The target was an ASCH domain-containing protein from Betaproteobacteria, and the sequence used may represent only one domain of it. Its binding site was a patch of β-strands with an exposed tryptophan, bordered by loops carrying acidic and basic side chains. The starting design was an 88-residue helical minibinder.

Target sequence: MSWKLALPLWIRRLTLGTARYRWERVEDTPDEPAPGVIYLIGDGPEAWSAAMVCPCGCEALVSLSLIPTDRPRWKASVSPAGEISLHPSVWRKRGCRSHYSVVRGKIVWARGRARAPD

Starting binder sequence: MREEIEKLFEKFEEAVLNEDFKKAEEYLNKMGEIIVKHSGLKHAFLLLRNRGRKYARKRDKESYIELVEEFLEKLFEGRDDFDDLLQV

In silico complex, binder last:
């Protein structure tokens, strides 16, 4: 018997929310972005966007501006061990409304009392 | 500003229909310069351009034209839903 492909949201959220995220430099957003990967997008020496499949399990692609003059704007940094961080937090105002930071490859759900997005 | 962008869009559309994707992107970039100068939508424009390059590689003319047309419609309507993020 073959079980369905869709997992419950809480399992997807647990899996993605506890994974250690990797990063890849790419010129364009991938057609099928892999969960657990932060894509640093740019065709020159500097990336201008960071994109990732939302860690909450909603499957949305989140794109973050790295452009210094943009508002809102994020910075991506990579530790000597190759661990990616994004600053400041990501807070979606639509969709799942997830609120989190990426700290050395890990999702840190935002706030004094992190709650699963509704 | 709208009139200038609309003239460039007509040239962009003609270039896409003729499968001259180099020229199409040149016109798109000219539109982008105007858009970014007046609206500040640089990140959104660059995402648009990357998506357009994918359609150009597939020779999907209709999707390419529709992509840019819909972006311009949102721009001229004064929409602010080019992204959904808050920064904390």

All structures here were modeled, and every statement about binding is a prediction drawn from the modeled interface, with nothing measured. Each mutant was built from, and compared with, the incumbent, the best design up to that point.

Initially, the binder's helix 3 crossed the target's strands. Binder H43 lay against target W48, S49, S63, L64 and S65, binder L46 and L47 also covered W48, and polar residues farther along reached target D28, D31 and D43. The binder's helix 5 and adjoining loops met the region around target W91 to R94.

## Mutant 1

The replacements L46M, K54L and D84W were together predicted to weaken binding. In helix 3, M46 kept the contact with target W48, but L54 gave up the lysine's salt bridge to target D31 and hydrogen bond to the T29 backbone. In helix 5, D84 had paired with target R92 and touched K93 and R94, whereas the uncharged, bulky W84 found no stable partner. The binder moved, and its L85 lost much of its packing. Lost charge pairing may have contributed, but no single replacement could be blamed.

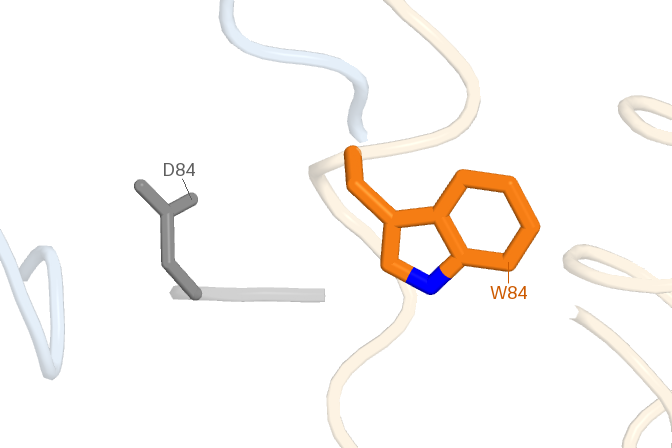
D84W, with the old binder laid onto the new pose, the old side chain in gray and the new in orange; target residues, blue in close-ups, are too distant to appear. The close-ups each come from a single predicted structure, whose polar contacts are dashed; the text counts only contacts that most of the models share.

## Mutant 2

With L46M, L47H and L86R, predicted binding was essentially unchanged. M46 and H47 both stayed against target W48, the histidine trading contact with S63 for a hydrogen bond to S49. In helix 5, R86 preserved the leucine's contacts with target W91 and K93, plausibly because backbone hydrogen bonding depends little on the side chain and arginine's long stem can still pack. The starting design remained the incumbent.

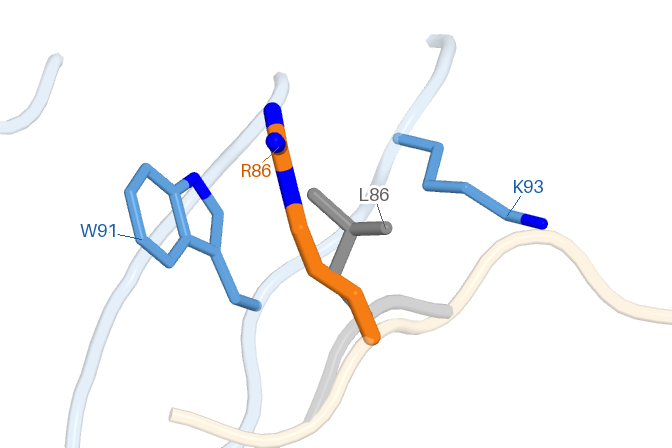
L86R beside target W91 and K93.

## Mutant 3

L47V and K58R, both in helix 3, left the binder about as likely to bind, by the model. The shorter valine still touched target W48 but no longer reached S63. R58 formed a salt bridge to target D31 that the lysine had not maintained, as did binder R57. These extra charge pairs brought no net benefit, and neither replacement was kept.

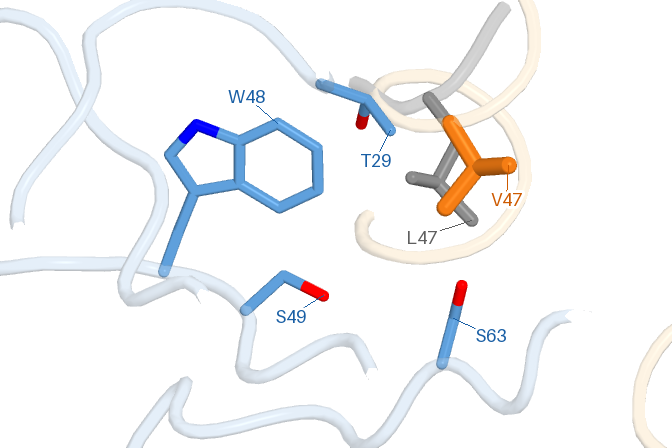
L47V among target T29, W48, S49 and S63.

## Mutant 4

Combining D83Y, L85M and L86F in helix 5 had no clear effect on predicted binding. Y83 settled against target S63, M85 left the leucine's site among V62, L64, W74 and R92, and F86 lost the contacts with W91 and K93, only grazing L61. As the binder repositioned, its D84 released target R92, while its Q87 and V88 reached L61 and P33. The C-terminal end apparently had alternative arrangements of similar merit. The incumbent stood.

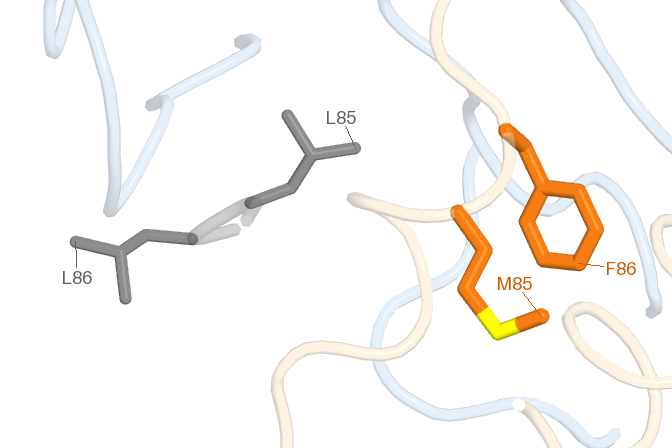
L85M and L86F, with the old binder laid onto the new pose and no target residue near enough to draw.

## Mutant 5

N29L in helix 2 and R51K in helix 3 were predicted to strengthen binding. Neither position made lasting contact with the target before or after, and the only change elsewhere was that binder K54 stopped resting against target D31. The contacts therefore did not explain the gain. Leucine favors helices more than asparagine does, so an effect on the binder's own fold was conceivable. Both replacements were carried forward.

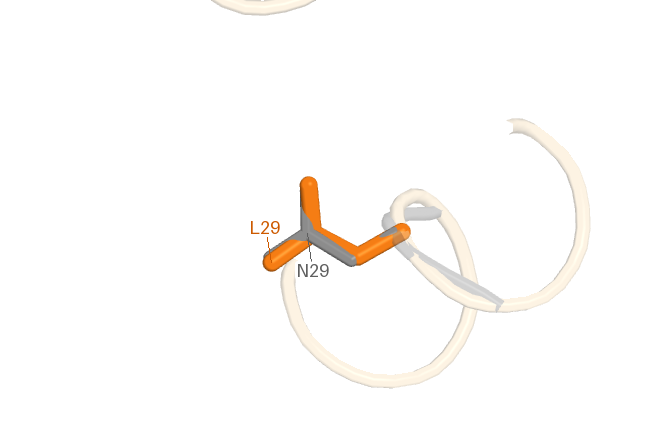
N29L, with no target residue close enough to be drawn.

## Mutant 6

The combination N50S, K54L and D83E was predicted to boost binding. In the incumbent's model, N50 of helix 3 had bonded to the backbone of target E27 and touched D28 and W48; the smaller S50 hydrogen-bonded to D28. L54 exchanged the lysine's salt bridges with target D28 and D31 for packing against D31. In helix 5, D83 had contacted target P72, K93 and R94, whereas the longer E83 formed a salt bridge with R92.

The binder also shifted, bringing its L47 against target S63 and switching its R53 from D43 to D28. Because K54L had also appeared in the less favorable mutant 1, the context evidently mattered. All three replacements entered the incumbent.

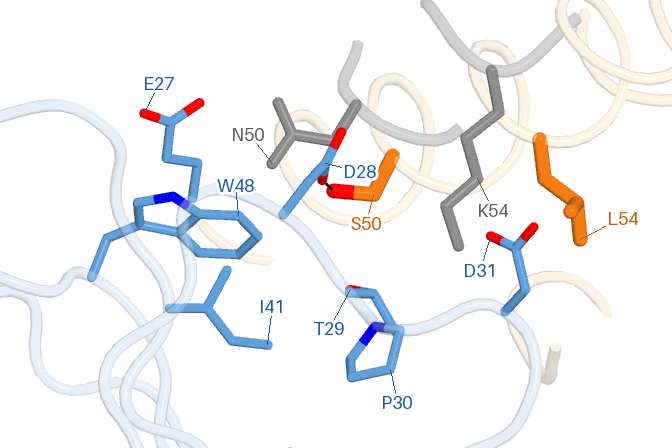
N50S and K54L near target E27, D28, T29, P30, D31, I41 and W48.

## Mutant 7

L86F alone made the binder more likely to bind, by the model. By this stage L86 in helix 5 had no lasting target contact, and the phenylalanine only brushed target L61. Elsewhere, binder S50 gained a hydrogen bond to the target's T29 backbone and binder D81 came against R94, while binder V88 left T29. The benefit was probably indirect, perhaps through better seating of the C-terminal end. This replacement, earlier part of a neutral combination, was now retained.

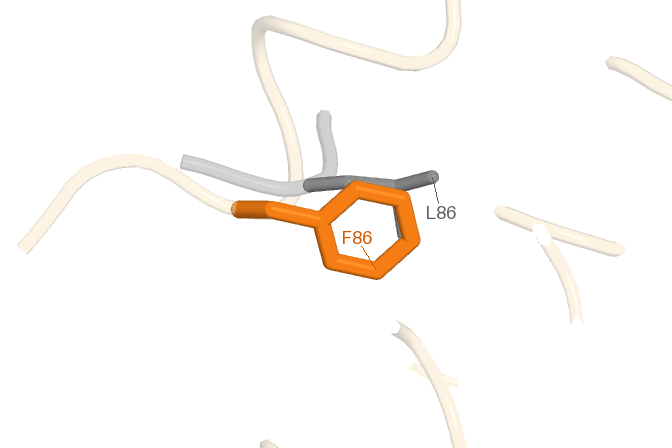
L86F, with no target residue within drawing distance.

## Mutant 8

E83F and Q87Y were predicted to diminish binding sharply. F83 could not replace the glutamate's salt bridge to target R92 and found no other partner. In the terminal loop, Y87 still touched target L61 but lacked the glutamine's hydrogen bond to its backbone. The binder moved, losing its D81 contact with target R94 and its V88 contact with P33. The aromatic rings seemed poor substitutes for these polar links, although their separate costs were unknown. The pair was discarded.

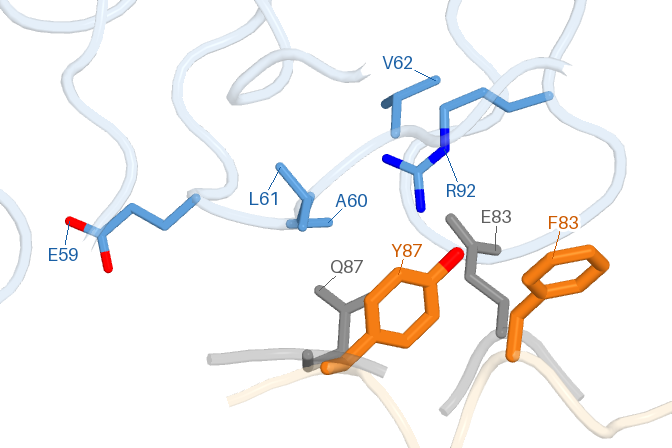
Q87Y and E83F near target E59, A60, L61, V62 and R92.

## Mutant 9

L47K, R49K and R53H in helix 3 made binding far less likely, by the model. Previously, L47 had covered target W48 and S63, R49 had skimmed D43 and W48, and R53 had paired with D28. The mutant could not be placed reliably, so its contacts were unknown. Putting a charge against the tryptophan and removing a charged partner for D28 were both plausible causes. The incumbent was kept.

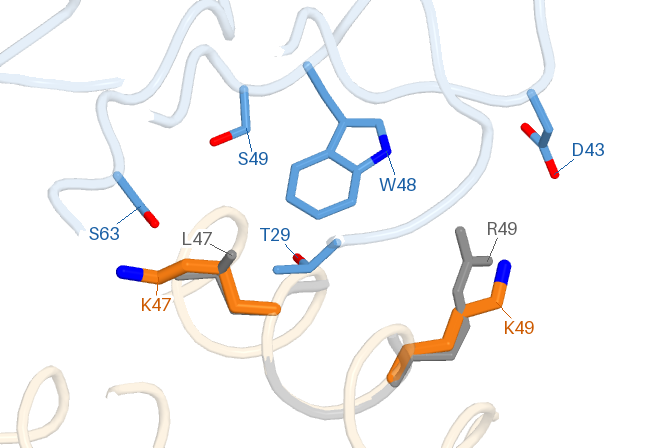
L47K and R49K, with the mutant laid onto the earlier pose beside target T29, D43, W48, S49 and S63.

## Mutant 10

The charge reversal K42E in helix 3 made little difference to predicted binding. Glutamate rested against target I67 as lysine had, although it brought a negative charge near D70. The contact presumably relied on the aliphatic stem that both side chains share. The replacement was not adopted.

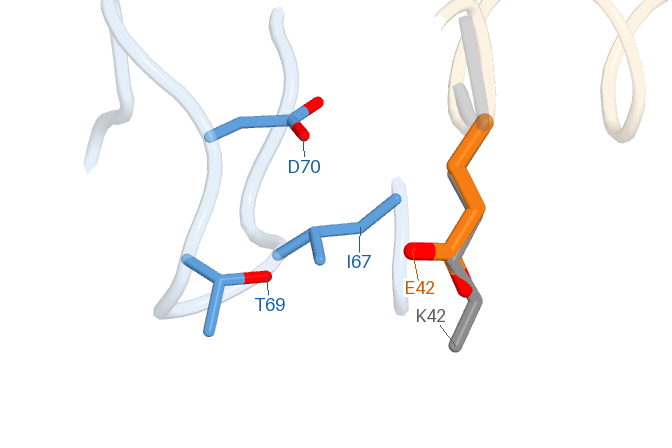
K42E beside target I67, T69 and D70.

## Mutant 11

Together, L46F, L47T and S50V were predicted to weaken binding greatly. In helix 3, F46 extended beyond target W48 to I41 and S49, while T47 left W48 and hydrogen-bonded to S63. V50, lacking a hydroxyl, lost the serine's bonds to target D28 and the T29 backbone and merely leaned on T29. The binder adopted a different pose, suggesting that these residues jointly set the helix's position. None was carried forward.

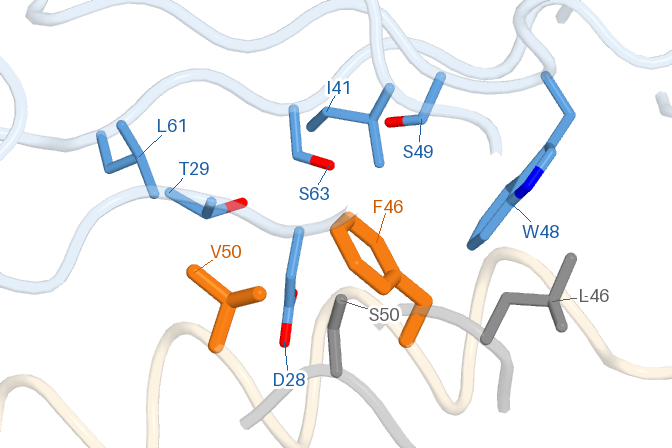
L46F and S50V among target D28, T29, I41, W48, S49, L61 and S63.

## Mutant 12

R53K in helix 3 left predicted binding about level. Lysine maintained the salt bridge to target D28 and also lay against that residue, suggesting that either positive side chain sufficed. The incumbent kept its arginine.

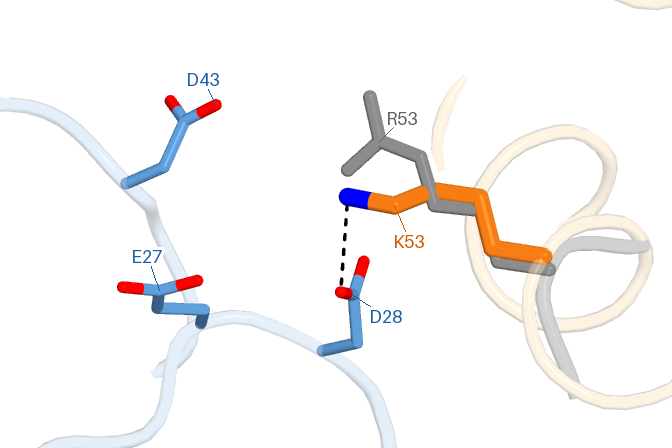
R53K near target E27, D28 and D43.

## Mutant 13

E83R in helix 5 was predicted to diminish binding. The salt bridge to target R92 disappeared, and the arginine only grazed S63. Binder S50 also lost its bond to the target's T29 backbone, and binder D81 its contact with R94. This isolated replacement supported a preference for an acidic side chain opposite R92, and E83 stayed.

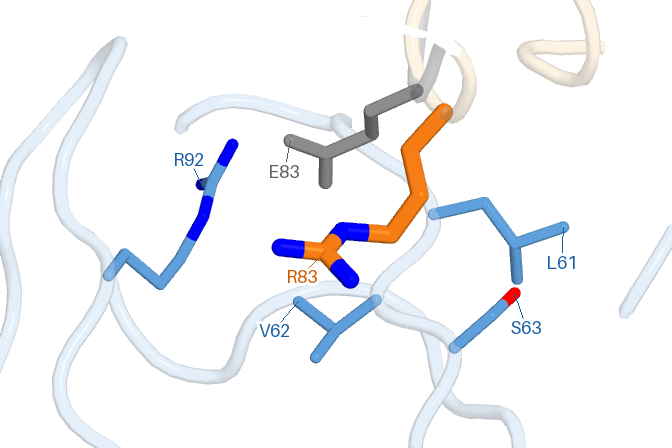
E83R near target L61, V62, S63 and R92.

## Mutant 14

Y55S in helix 3 and E73K in helix 4 were predicted to leave binding much as it was. Neither position engaged the target before or after, consistent with the lack of effect. The incumbent was unchanged.

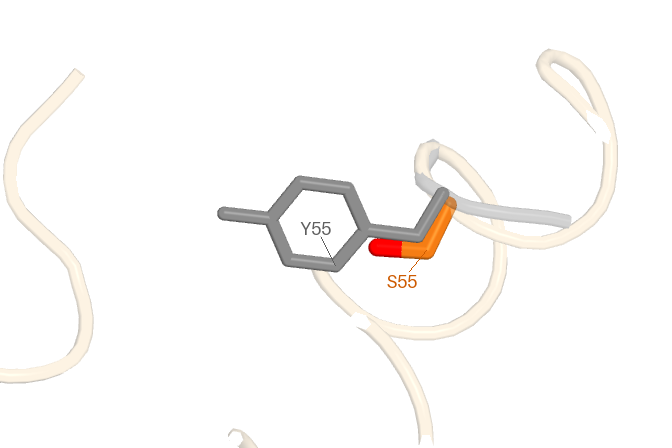
Y55S, with no target residue near enough to appear.

## Mutant 15

With L46Y, L54V and D81G, the binder was less likely to bind, by the model. In helix 3, Y46 added contact with target I67 while keeping W48, but the shorter V54 only skimmed the loop where leucine had rested on D31. G81, in the loop before helix 5, lost most of the contact with target R94. Binder R53 and R57 gained contacts with target D28, yet these additions apparently failed to offset the shortened side chains or the added bulk at 46. The mutant was set aside.

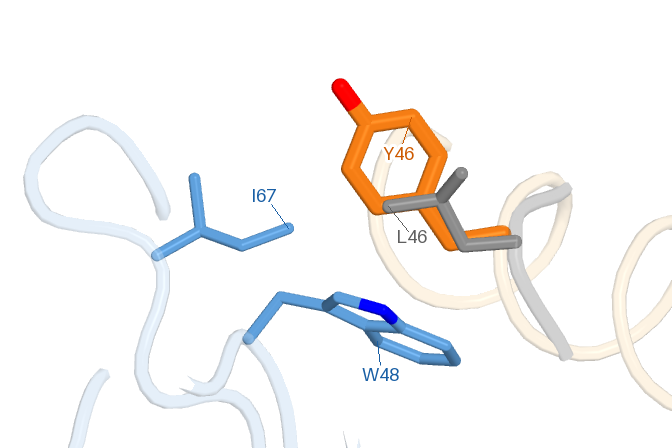
L46Y beside target W48 and I67.

## Mutant 16

L47Y in helix 3 was predicted to weaken binding severely. Tyrosine still touched target W48 but not S63, and the distant links from binder D81 to target R94 and binder E83 to R92 were lost. Valine and histidine had also given up S63 without a net penalty, so the larger ring more probably disturbed the binder's seating. L47 was retained.

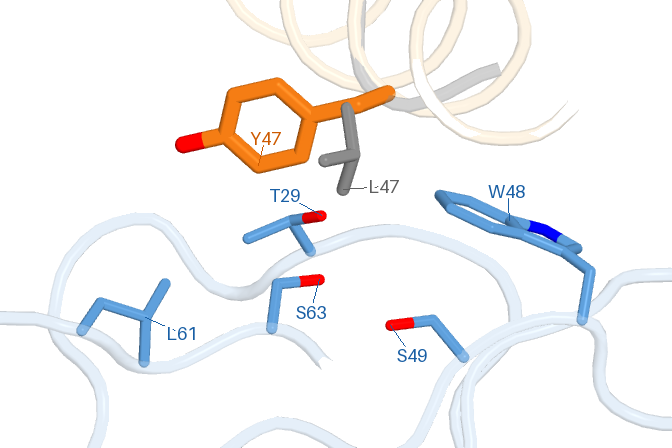
L47Y among target T29, W48, S49, L61 and S63.

## What the predictions favored

The best design was mutant 7, carrying N29L, N50S, R51K, K54L, D83E and L86F. Its interface was modeled with confidence, and it was predicted to bind far more strongly than the starting design.

Final binder sequence: MREEIEKLFEKFEEAVLNEDFKKAEEYLLKMGEIIVKHSGLKHAFLLLRSKGRLYARKRDKESYIELVEEFLEKLFEGRDDFEDLFQV

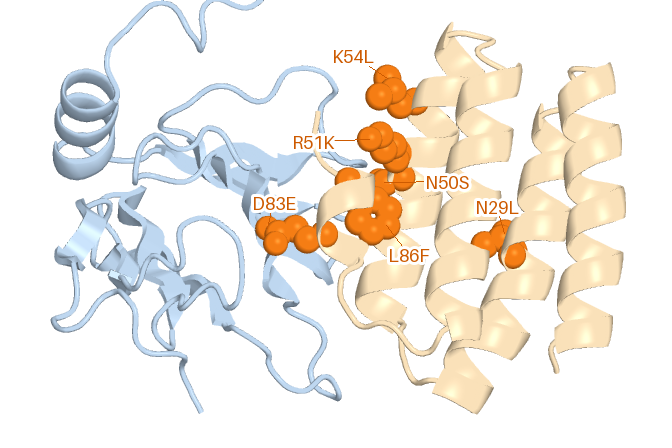
The final complex, with the target in pale blue, the binder in pale orange and side chains differing from the start as orange spheres.

The predictions favored moderately sized, uncharged side chains over target W48, supplied by binder L46 and L47 alongside H43, which hydrogen-bonded to S49 and was never varied. Position 47 tolerated valine or histidine in combinations, but tyrosine was strongly disfavored. Lysine or threonine at 47, and aromatic residues at 46, appeared only in unfavorable combinations.

At the target's acidic loop, the favored binder arrangement was a small hydrogen-bonding serine at 50, arginine or lysine at 53 opposite D28, and leucine at 54 against D31, with K58 also pairing with D31. At the basic loop, it was acidic residues: binder E83 facing target R92, and D80 and D81 facing R94. Binder Q87 and V88 held target L61 and P33, while F86, and the L29 and K51 pair, helped with little or no direct contact.

The changes to avoid, by the model, were excess bulk at 47, a positive charge at 83, and combinations that stripped the polar links from positions 50, 53, 83 or 87.